The target is the protein with UniProt accession Q8C9A2.

Target sequence: PPEETLSLWKGEQARLKARVVDRDTEAWQRDPSFSGLQKVGGVDVSFVKGDSVRACASLVVLSYPELKVVYEDSRMVGLKAPYVSGFLAFREVPFLVELVQRLQEKEPDLMPQVVLVDGNGVLHQRGFGVACHLGVLTELPCIGVAKKLLQVDGLENNALHKEKIVLLQAGGDTFPLIGSSGTVLGMALRSHDHSTKPLYVSVGHRISLEVAVRLTHHCCRFRIPEPIRQADIRSREYI

Starting nanobody, numbered sequentially along its chain: QVQLQESGGGLVQAGGSLRLSCTTSGFTFSSYAFSWFRQAPGEEREFVGEISSSGDTIRYADSVKGRFTISRDNAKNTFYLQMNSLKTEDTAVYYCARESVLSGTWGYDYWFDPWGQGTQVTVSS

Computed backbone of the complex, before any changes:
Amino acid sequence: PPEETLSLWKGEQARLKARVVDRDTEAWQRDPSFSGLQKVGGVDVSFVKGDSVRACASLVVLSYPELKVVYEDSRMVGLKAPYVSGFLAFREVPFLVELVQRLQEKEPDLMPQVVLVDGNGVLHQRGFGVACHLGVLTELPCIGVAKKLLQVDGLENNALHKEKIVLLQAGGDTFPLIGSSGTVLGMALRSHDHSTKPLYVSVGHRISLEVAVRLTHHCCRFRIPEPIRQADIRSREYI
Amino acid sequence: QVQLQESGGGLVQAGGSLRLSCTTSGFTFSSYAFSWFRQAPGEEREFVGEISSSGDTIRYADSVKGRFTISRDNAKNTFYLQMNSLKTEDTAVYYCARESVLSGTWGYDYWFDPWGQGTQVTVSS
């Protein structure tokens, strides 16, 4: 893409980043058992293999703690922006915002109290990943849950990183992702007793890292948290 | 009993050098990665660097990269922080920590266990 477009995107990320709230803002977040949490959202964008334009975006809402789907909305979309590392959100977030707006119009009582996003939050080249972007634009608490380590700020998937992963022995075990800047960007989480590949959890918006990690773990029937897994299943059905 | 003890702190002039040691006991030293942190008055603890159990992978905070070197000596159950080209902003209490996990717990504080008691480094102009 043109250099002017990248400059505009960086400016937009910086402007929106100022609105990120990386602390708990909801009463249920402060309760040890998450009393008051009843609805957890998950979003996904899945791409048609070999097609840079067609994708399916999905939003699901699950009951908590039962983790049963109570709302789903999946739409095939045409991606307009090119993929650029560090700017993924500009391809996806408009469609995710639209799905949230559709939920507000169709079933406002089912609006989730937090959304788990397949991708990063503050663990990002400019501290503003897709989970931050969605969170700020919708003003919903958002958690970034990535399946692979984004190698930024001195974080590398090297022998030391793998050594730390080996030390995660049970579901719920974590280690901090401390950048070379000194910033704690997120946590690596072993999400399930039988899953040896961790998740990389980072704050999106209106949530502390501690709560984000704890909720993500509580949502895992499998390696991937159920809200994201169910969103992914719906997206894959359309492509 | 699992213990870490820092030593080698003191007063040094800007531009000078100092070597900190973290002596360990009560566990198999060679099985663990270790970290250095520092804390200036009124500030949160700041990551300085870490070293893998083998010693082959070492990572530094940007603020100290190129000036500080971490090493370990498995025969002495000790790891080190060589600090060169010291600046006044390096003034802090320096802590060593073992990197481990307490099963069934989460959080930043549970990955680093135990911590040493700290050693003061003061860099004067």
């Amino acid at each position: 893409p043109p250099e002017e477009t990248l400059s505009l995107w960086k400016g937009e990320q910086a402007r929106l980043k100022a609105r990120v709230v990386d602390r708990d803002t909801e009463a249920w977040q402060r309760d040890p058992s998450f009393s008051g949490l009843q609805k957890v959202g998950g979003v996904d964008v899945s791409f048609v293999k070999g097609d840079s334009v067609r994708a399916c975006a999905s939003l699901v809402v699950l009951s908590y703690p039962e983790l049963k789907v109570v709302y789903e909305d999946s739409r095939m979309v045409g991606l307009k922006a090119p993929y650029v590392s560090g700017f993924l959100a500009f391809r996806e977030v408009p469609f995710l915002v639209e799905l949230v707006q559709r939920l507000q119009e169709k079933e406002p009582d089912l609006m989730p109290q937090v959304v788990l996003v397949d991708g990063n939050g503050v663990l990002h080249q400019r501290g503003f990943g897709v989970a931050c972007h969605l969170g700020v634009l919708t003003e919903l608490p958002c958690i970034g849950v990535a399946k692979k380590l984004l190698q930024v700020d001195g974080l590398e998937n090297n022998a030391l990183h793998k050594e730390k992963i080996v030390l995660l022995q049970a579901g719920g075990d974590t280690f901090p992702l401390i950048g070379s800047s000194g910033t704690v960007l997120g946590m690596a989480l072993r999400s399930h007793d039988h899953s040896t590949k961790p998740l990389y959890v980072s704050v999106g918006h209106r949530i502390s890292l501690e709560v984000a990690v704890r909720l993500t773990h509580h949502c895992c029937r499998f390696r991937i948290p159920e809200p994201i897994r169910q969103a992914d299943i719906r997206s894959r059905e359309y492509i | 009993q699992v213990q870490l003890q820092e030593s080698g702190g003191g007063l040094v002039q800007a531009g000078g050098s100092l070597r900190l040691s973290c002596t360990t006991s009560g566990f198999t030293f060679s099985s663990y990665a270790f970290s250095w942190f520092r804390q200036a008055p009124g500030e949160e603890r700041e990551f300085v660097g870490e070293i893998s159990s083998s010693g082959d992978t070492i990572r530094y905070a940007d603020s100290v990269k190129g000036r500080f070197t971490i090493s370990r000596d498995n025969a002495k159950n000790t790891f080190y922080l060589q600090m060169n080209s010291l600046k006044t902003e390096d003034t802090a209490v320096y802590y060593c920590a073992r990197e481990s996990v307490l099963s069934g717990t989460w959080g930043y504080d549970y990955w680093f266990d135990p911590w040493g008691q700290g050693t003061q480094v003061t860099v004067s102009s």

Every structure and outcome here is a computed prediction, with no measurement behind it.

What happens when the nanobody's CDR3 loop takes two edits, Glu99 to Asp and Tyr110 to Asn?

Result: Predicted affinity increases sharply, and this design becomes the parent for the next step. The shorter Asp99 gives up a salt bridge to target Lys164 and only grazes it, while position 110 has no lasting contact in either form. Nearby packing shifts: binder Trp111 leaves target Lys164, Leu167 and Phe175, while binder Val101 gains target Leu168 and binder Trp106 gains target Leu209. The loop may settle better against these hydrophobic residues, but this step cannot separate the two edits.

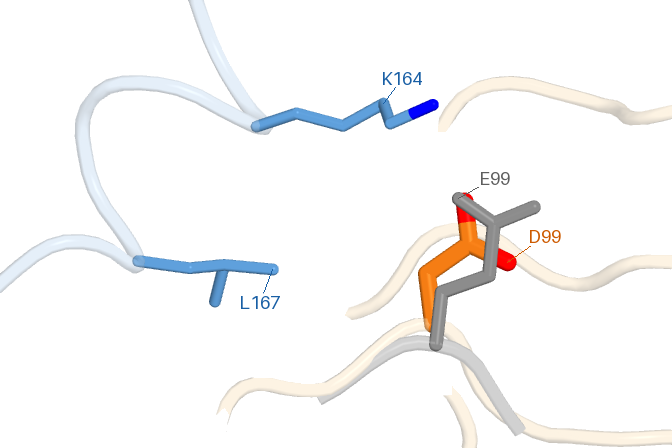
Glu99 to Asp beside target Lys164 and Leu167, with the old side chain gray, the new one orange and target residues blue. Each close-up shows one of several predicted models, with close polar atoms joined by dashes; only those that persist from model to model count as bonds in the text.

How does the loop respond to Gly104 to His with Thr105 to Gly?

Result: The pair is predicted to be neutral, so the parent stays. Gly104 only brushes target Asp173, whereas His104 rests against target Gly172; position 105 stays free. Binder Leu102 gains packing, but Val101 loses target Leu167 and Leu168, and these changes may cancel.

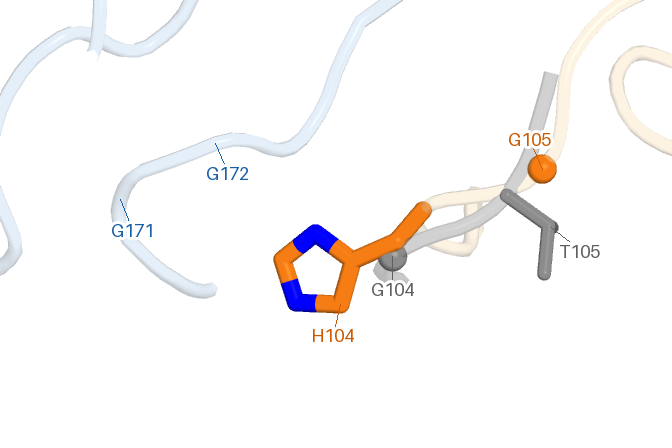
Gly104 to His and Thr105 to Gly, with target Gly171 and Gly172.

What about Ser100 to Thr, Leu102 to Thr and Gly104 to Tyr together?

Result: This design ranks higher and is the new parent. Leu102 has no regular partner, but Thr102 hydrogen bonds with target Thr174, including a backbone-to-backbone bond. Binder Val101 adds packing against target Thr174 and Phe175, while Thr100 and Tyr104 make only glancing contacts. Threonine favors an extended backbone, which may help align the loop with this target strand, though the gain belongs to the three edits jointly.

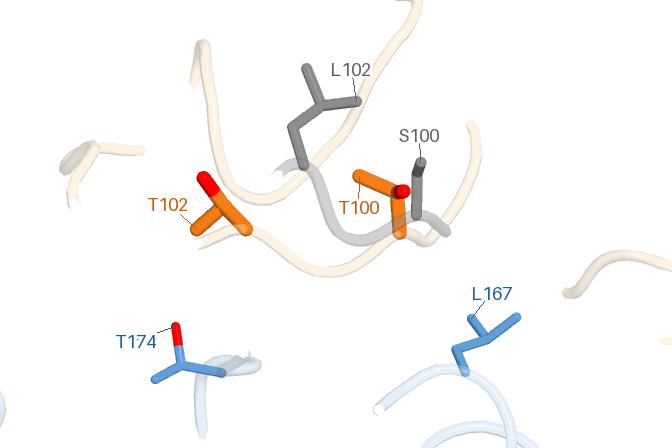
Leu102 to Thr and Ser100 to Thr, with target Leu167 and Thr174.

What follows from Glu50 to Tyr in CDR2, combined with Thr102 to Met?

Result: A large predicted loss, and neither edit is kept. In the parent, Glu50 lies against target Leu160 and forms a salt bridge with Lys164, while Thr102 bonds to the target strand. The variant cannot be placed reliably on the target, so its contacts are unknown. Replacing the charge with a bulky ring could be costly, as could disturbing the strand pairing.

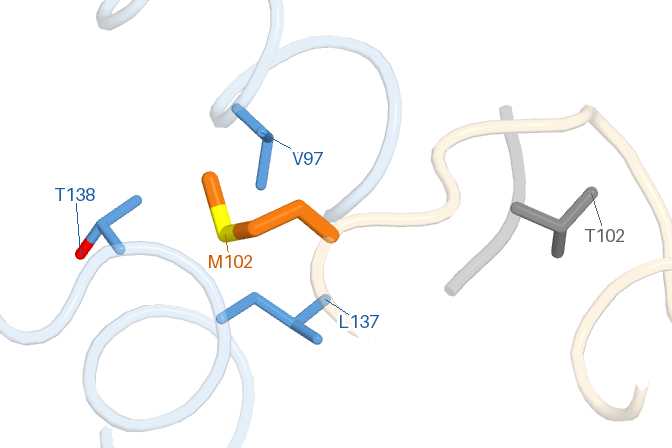
Thr102 to Met, with the parent overlaid on the new pose and target Val97, Leu137 and Thr138 drawn.

Where do Tyr104 to Ser, Thr105 to Gly and Phe112 to Tyr leave the design?

Result: It ranks level with the parent, which is retained. Tyr112 covers target Pro176 and Ile178 just as Phe112 does, suggesting that either ring suits this nonpolar patch. Ser104 loses a faint contact with target His217, and position 105 still has no partner.

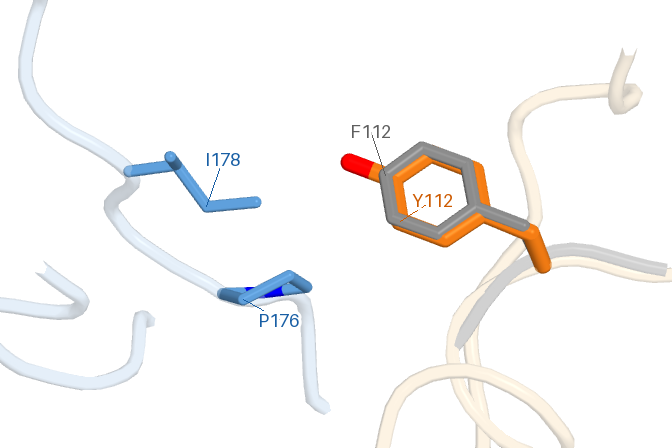
Phe112 to Tyr beside target Pro176 and Ile178.

What if the edits are Thr100 to Ser, Tyr104 to Ser and Thr105 to Asn?

Result: Predicted affinity is about unchanged, and the parent stands. Ser100 skims target Leu167 and Phe175 much as Thr100 does, and neither Ser104 nor Asn105 engages the target. The methyl group of Thr100 therefore seems dispensable.

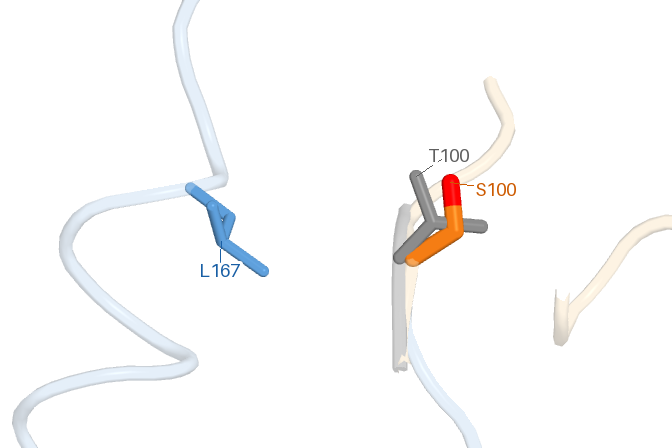
Thr100 to Ser beside target Leu167.

How does Thr57 to Gln in CDR2 fare alongside Thr105 to Gly?

Result: There is no clear predicted gain or loss, so both are set aside. Thr57 sits against target Leu160; the longer Gln57 also reaches Asn158 and Ala159, hydrogen bonding with Asn158. Elsewhere, binder Ser103 loses a hydrogen bond to target Asp173, and binder Phe112 leaves target Pro176. Extra contacts at one position need not improve the whole interface.

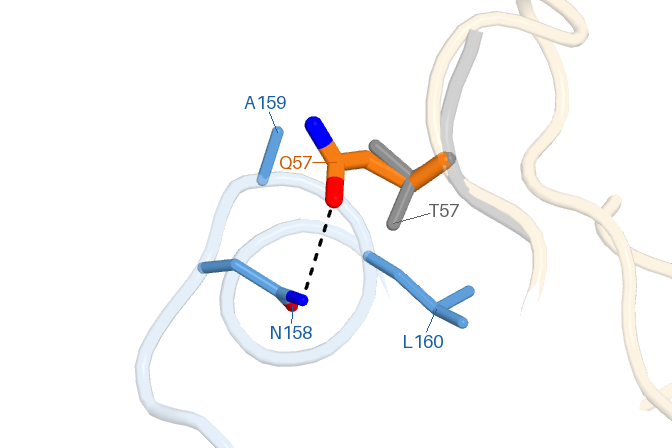
Thr57 to Gln, with target Asn158, Ala159 and Leu160.

What does a negative charge do, when Tyr104 to Glu accompanies Thr105 to Gly?

Result: The variant matches the parent in silico and is not adopted. Glu104 loses the light touch on target His217 and finds no steady partner for its charge, while Gly105 remains out of contact.

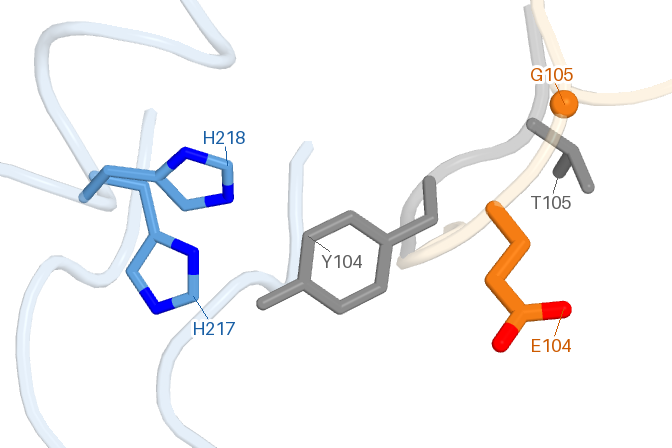
Tyr104 to Glu and Thr105 to Gly, with target His217 and His218.

And what of Tyr104 to Ser with Thr105 to Gly, on their own?

Result: The design ranks slightly higher and becomes the parent. Neither new residue holds the target, and binder Ser103 loses its hydrogen bonds to target Asp173, so the contacts do not explain the gain. Small residues might ease the loop's turn, but the same pair is neutral alongside Phe112 to Tyr, so any such effect looks modest.

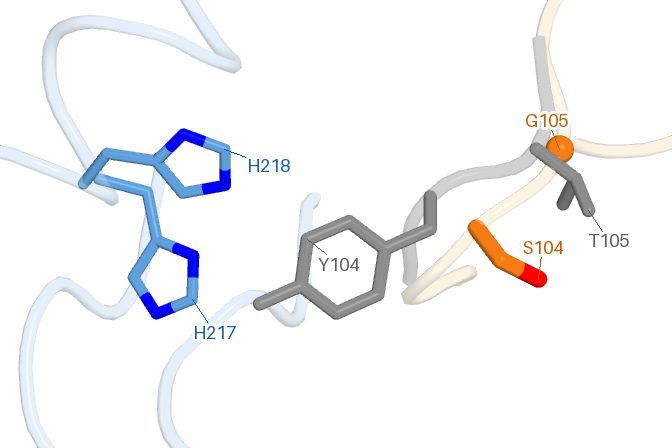
Tyr104 to Ser and Thr105 to Gly, with target His217 and His218.

What comes of Ser103 to Pro together with Asn110 to Tyr?

Result: The pair is predicted to be strongly deleterious and is dropped. Pro103 grazes target Gly172 and Asp173 as serine does, and position 110 stays unengaged. Next to the proline, however, binder Thr102 loses its hydrogen bonds to target Thr174. Proline restricts the backbone and may pull its neighbor out of line with the strand.

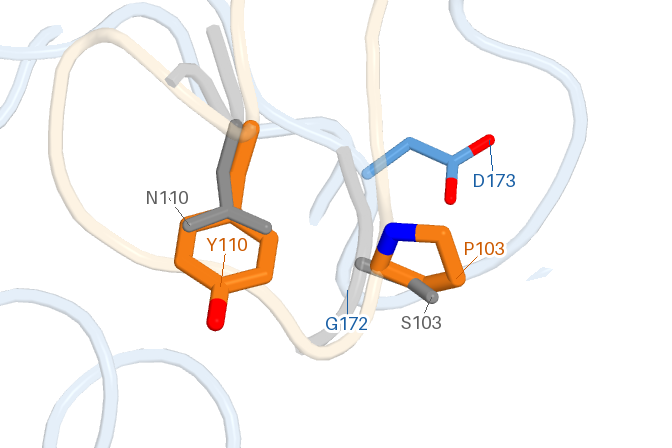
Ser103 to Pro and Asn110 to Tyr, with target Gly172 and Asp173.

How do Ser31 to Thr, Ser103 to Thr and Asn110 to Tyr compare with the parent?

Result: They rank about the same, and the parent is kept. In CDR1, Thr31 comes just within reach of target Glu163. Thr103 turns a light contact into packing on target Gly172 and a hydrogen bond to Asp173, without evident benefit. Here the bonds from binder Thr102 survive.

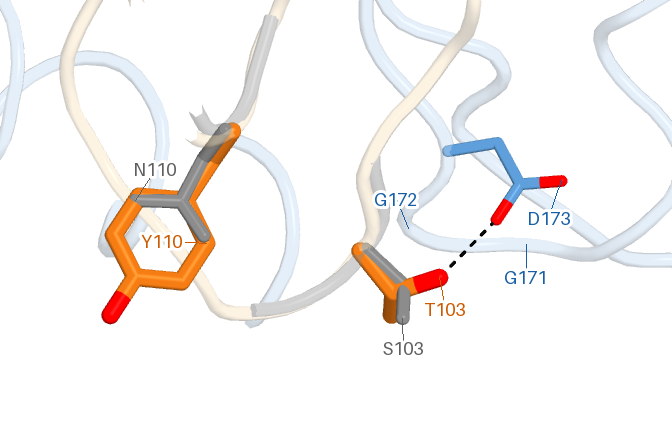
Ser103 to Thr and Asn110 to Tyr, with target Gly171, Gly172 and Asp173.

What is the effect of Ser53 to Tyr, Val101 to Ile and Trp111 to Leu?

Result: The variant underperforms by a wide margin in silico and is discarded. In the parent, Ser53 hydrogen bonds with target Glu163, Val101 nestles among target Leu167, Leu168 and Asp173 through Phe175, and Trp111 covers target Pro176, Val184 and Met187. No trustworthy binding arrangement emerges for the variant. Crowding at 53 or 101 and lost surface at 111 are all plausible causes, and none is isolated.

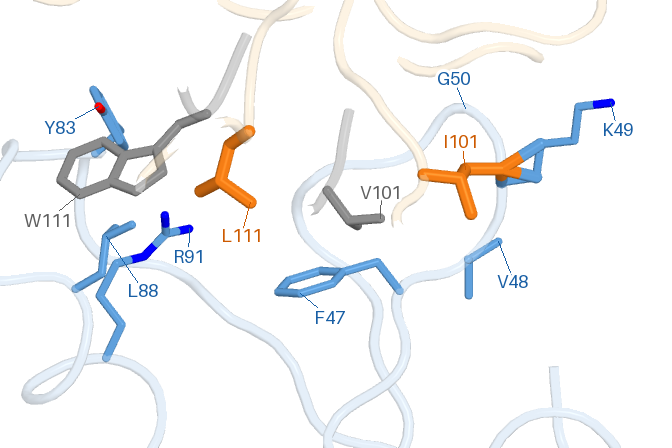
Val101 to Ile and Trp111 to Leu, with the parent overlaid on the new pose and target residues including Phe47, Tyr83 and Leu88.

What does Asn110 to Tyr do alone?

Result: It is predicted to be neutral, and Asn110 stays. Neither side chain makes a lasting contact. This points to proline as the cause of the loss with Ser103 to Pro. It also suggests that Glu99 to Asp drives the first step's gain, although the loop has changed since then.

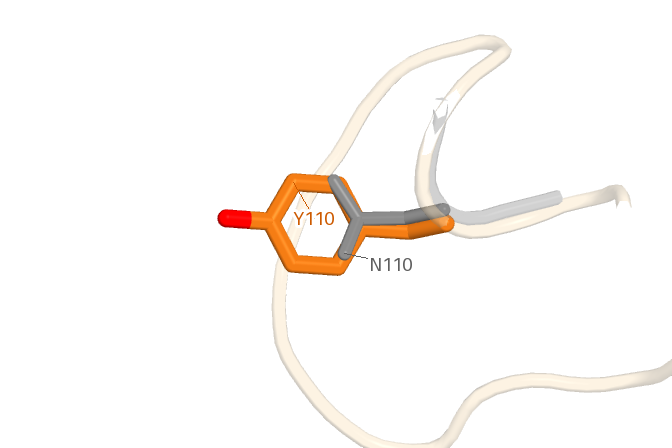
Asn110 to Tyr, with no target residue near enough to draw.

What does a positive charge do, with Ser104 to Lys joining Asn110 to Tyr?

Result: Predicted affinity holds steady, and the parent remains. Like the residues they replace, Lys104 and Tyr110 have no steady hold on the target, which probably explains the tolerance.

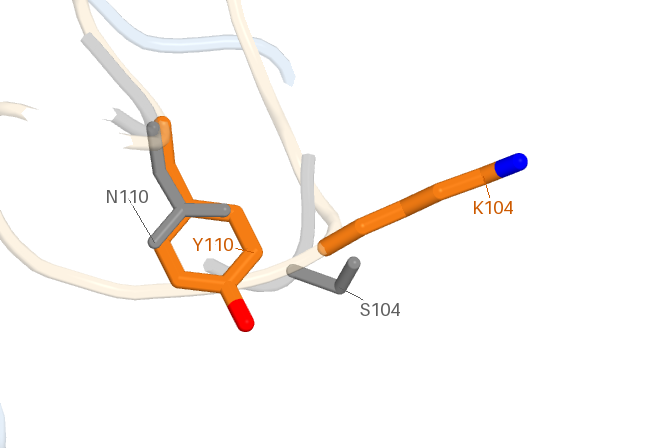
Ser104 to Lys and Asn110 to Tyr, with no target residue near enough to draw.

The best design ranks far higher than the start and has a confidently modelled interface. It carries Glu99 to Asp, Ser100 to Thr, Leu102 to Thr, Gly104 to Ser, Thr105 to Gly and Tyr110 to Asn.

Final sequence: QVQLQESGGGLVQAGGSLRLSCTTSGFTFSSYAFSWFRQAPGEEREFVGEISSSGDTIRYADSVKGRFTISRDNAKNTFYLQMNSLKTEDTAVYYCARDTVTSSGWGYDNWFDPWGQGTQVTVSS

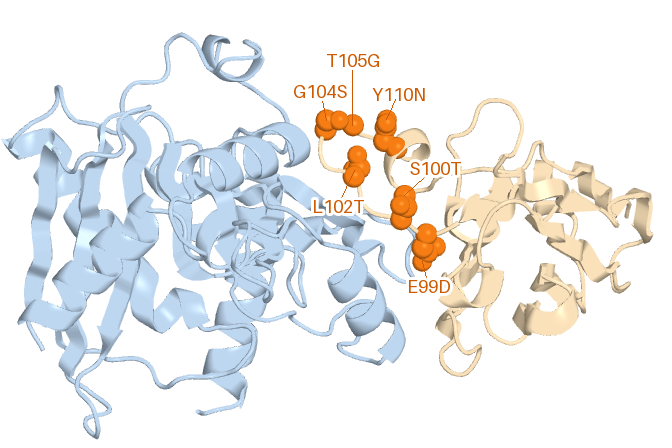
The final complex, with the target pale blue, the binder pale orange and side chains that differ from the start as orange spheres.

So what does this target want from a binder? The predictions favor a CDR3 that pairs with the target strand at Thr174, with Thr at binder position 102, Val packed beside it at 101, and probably the shorter Asp at 99. Aromatic binder residues cover mostly hydrophobic surface: Trp106 on target Met187 and Leu209, Trp111 on target Pro176, Val184 and Met187, and Phe47 and Phe112 on target Ile178. In CDR2, the favored designs keep an acidic Glu50 facing target Lys164 and a small, polar Ser53 facing target Glu163.

Binder positions 104, 105 and 110 tolerate variety, with a slight predicted preference for Ser104 and Gly105 together. The predictions argue against proline at 103, and against the combinations that put tyrosine at 50 or 53 while also altering the CDR3 residues that hold the target.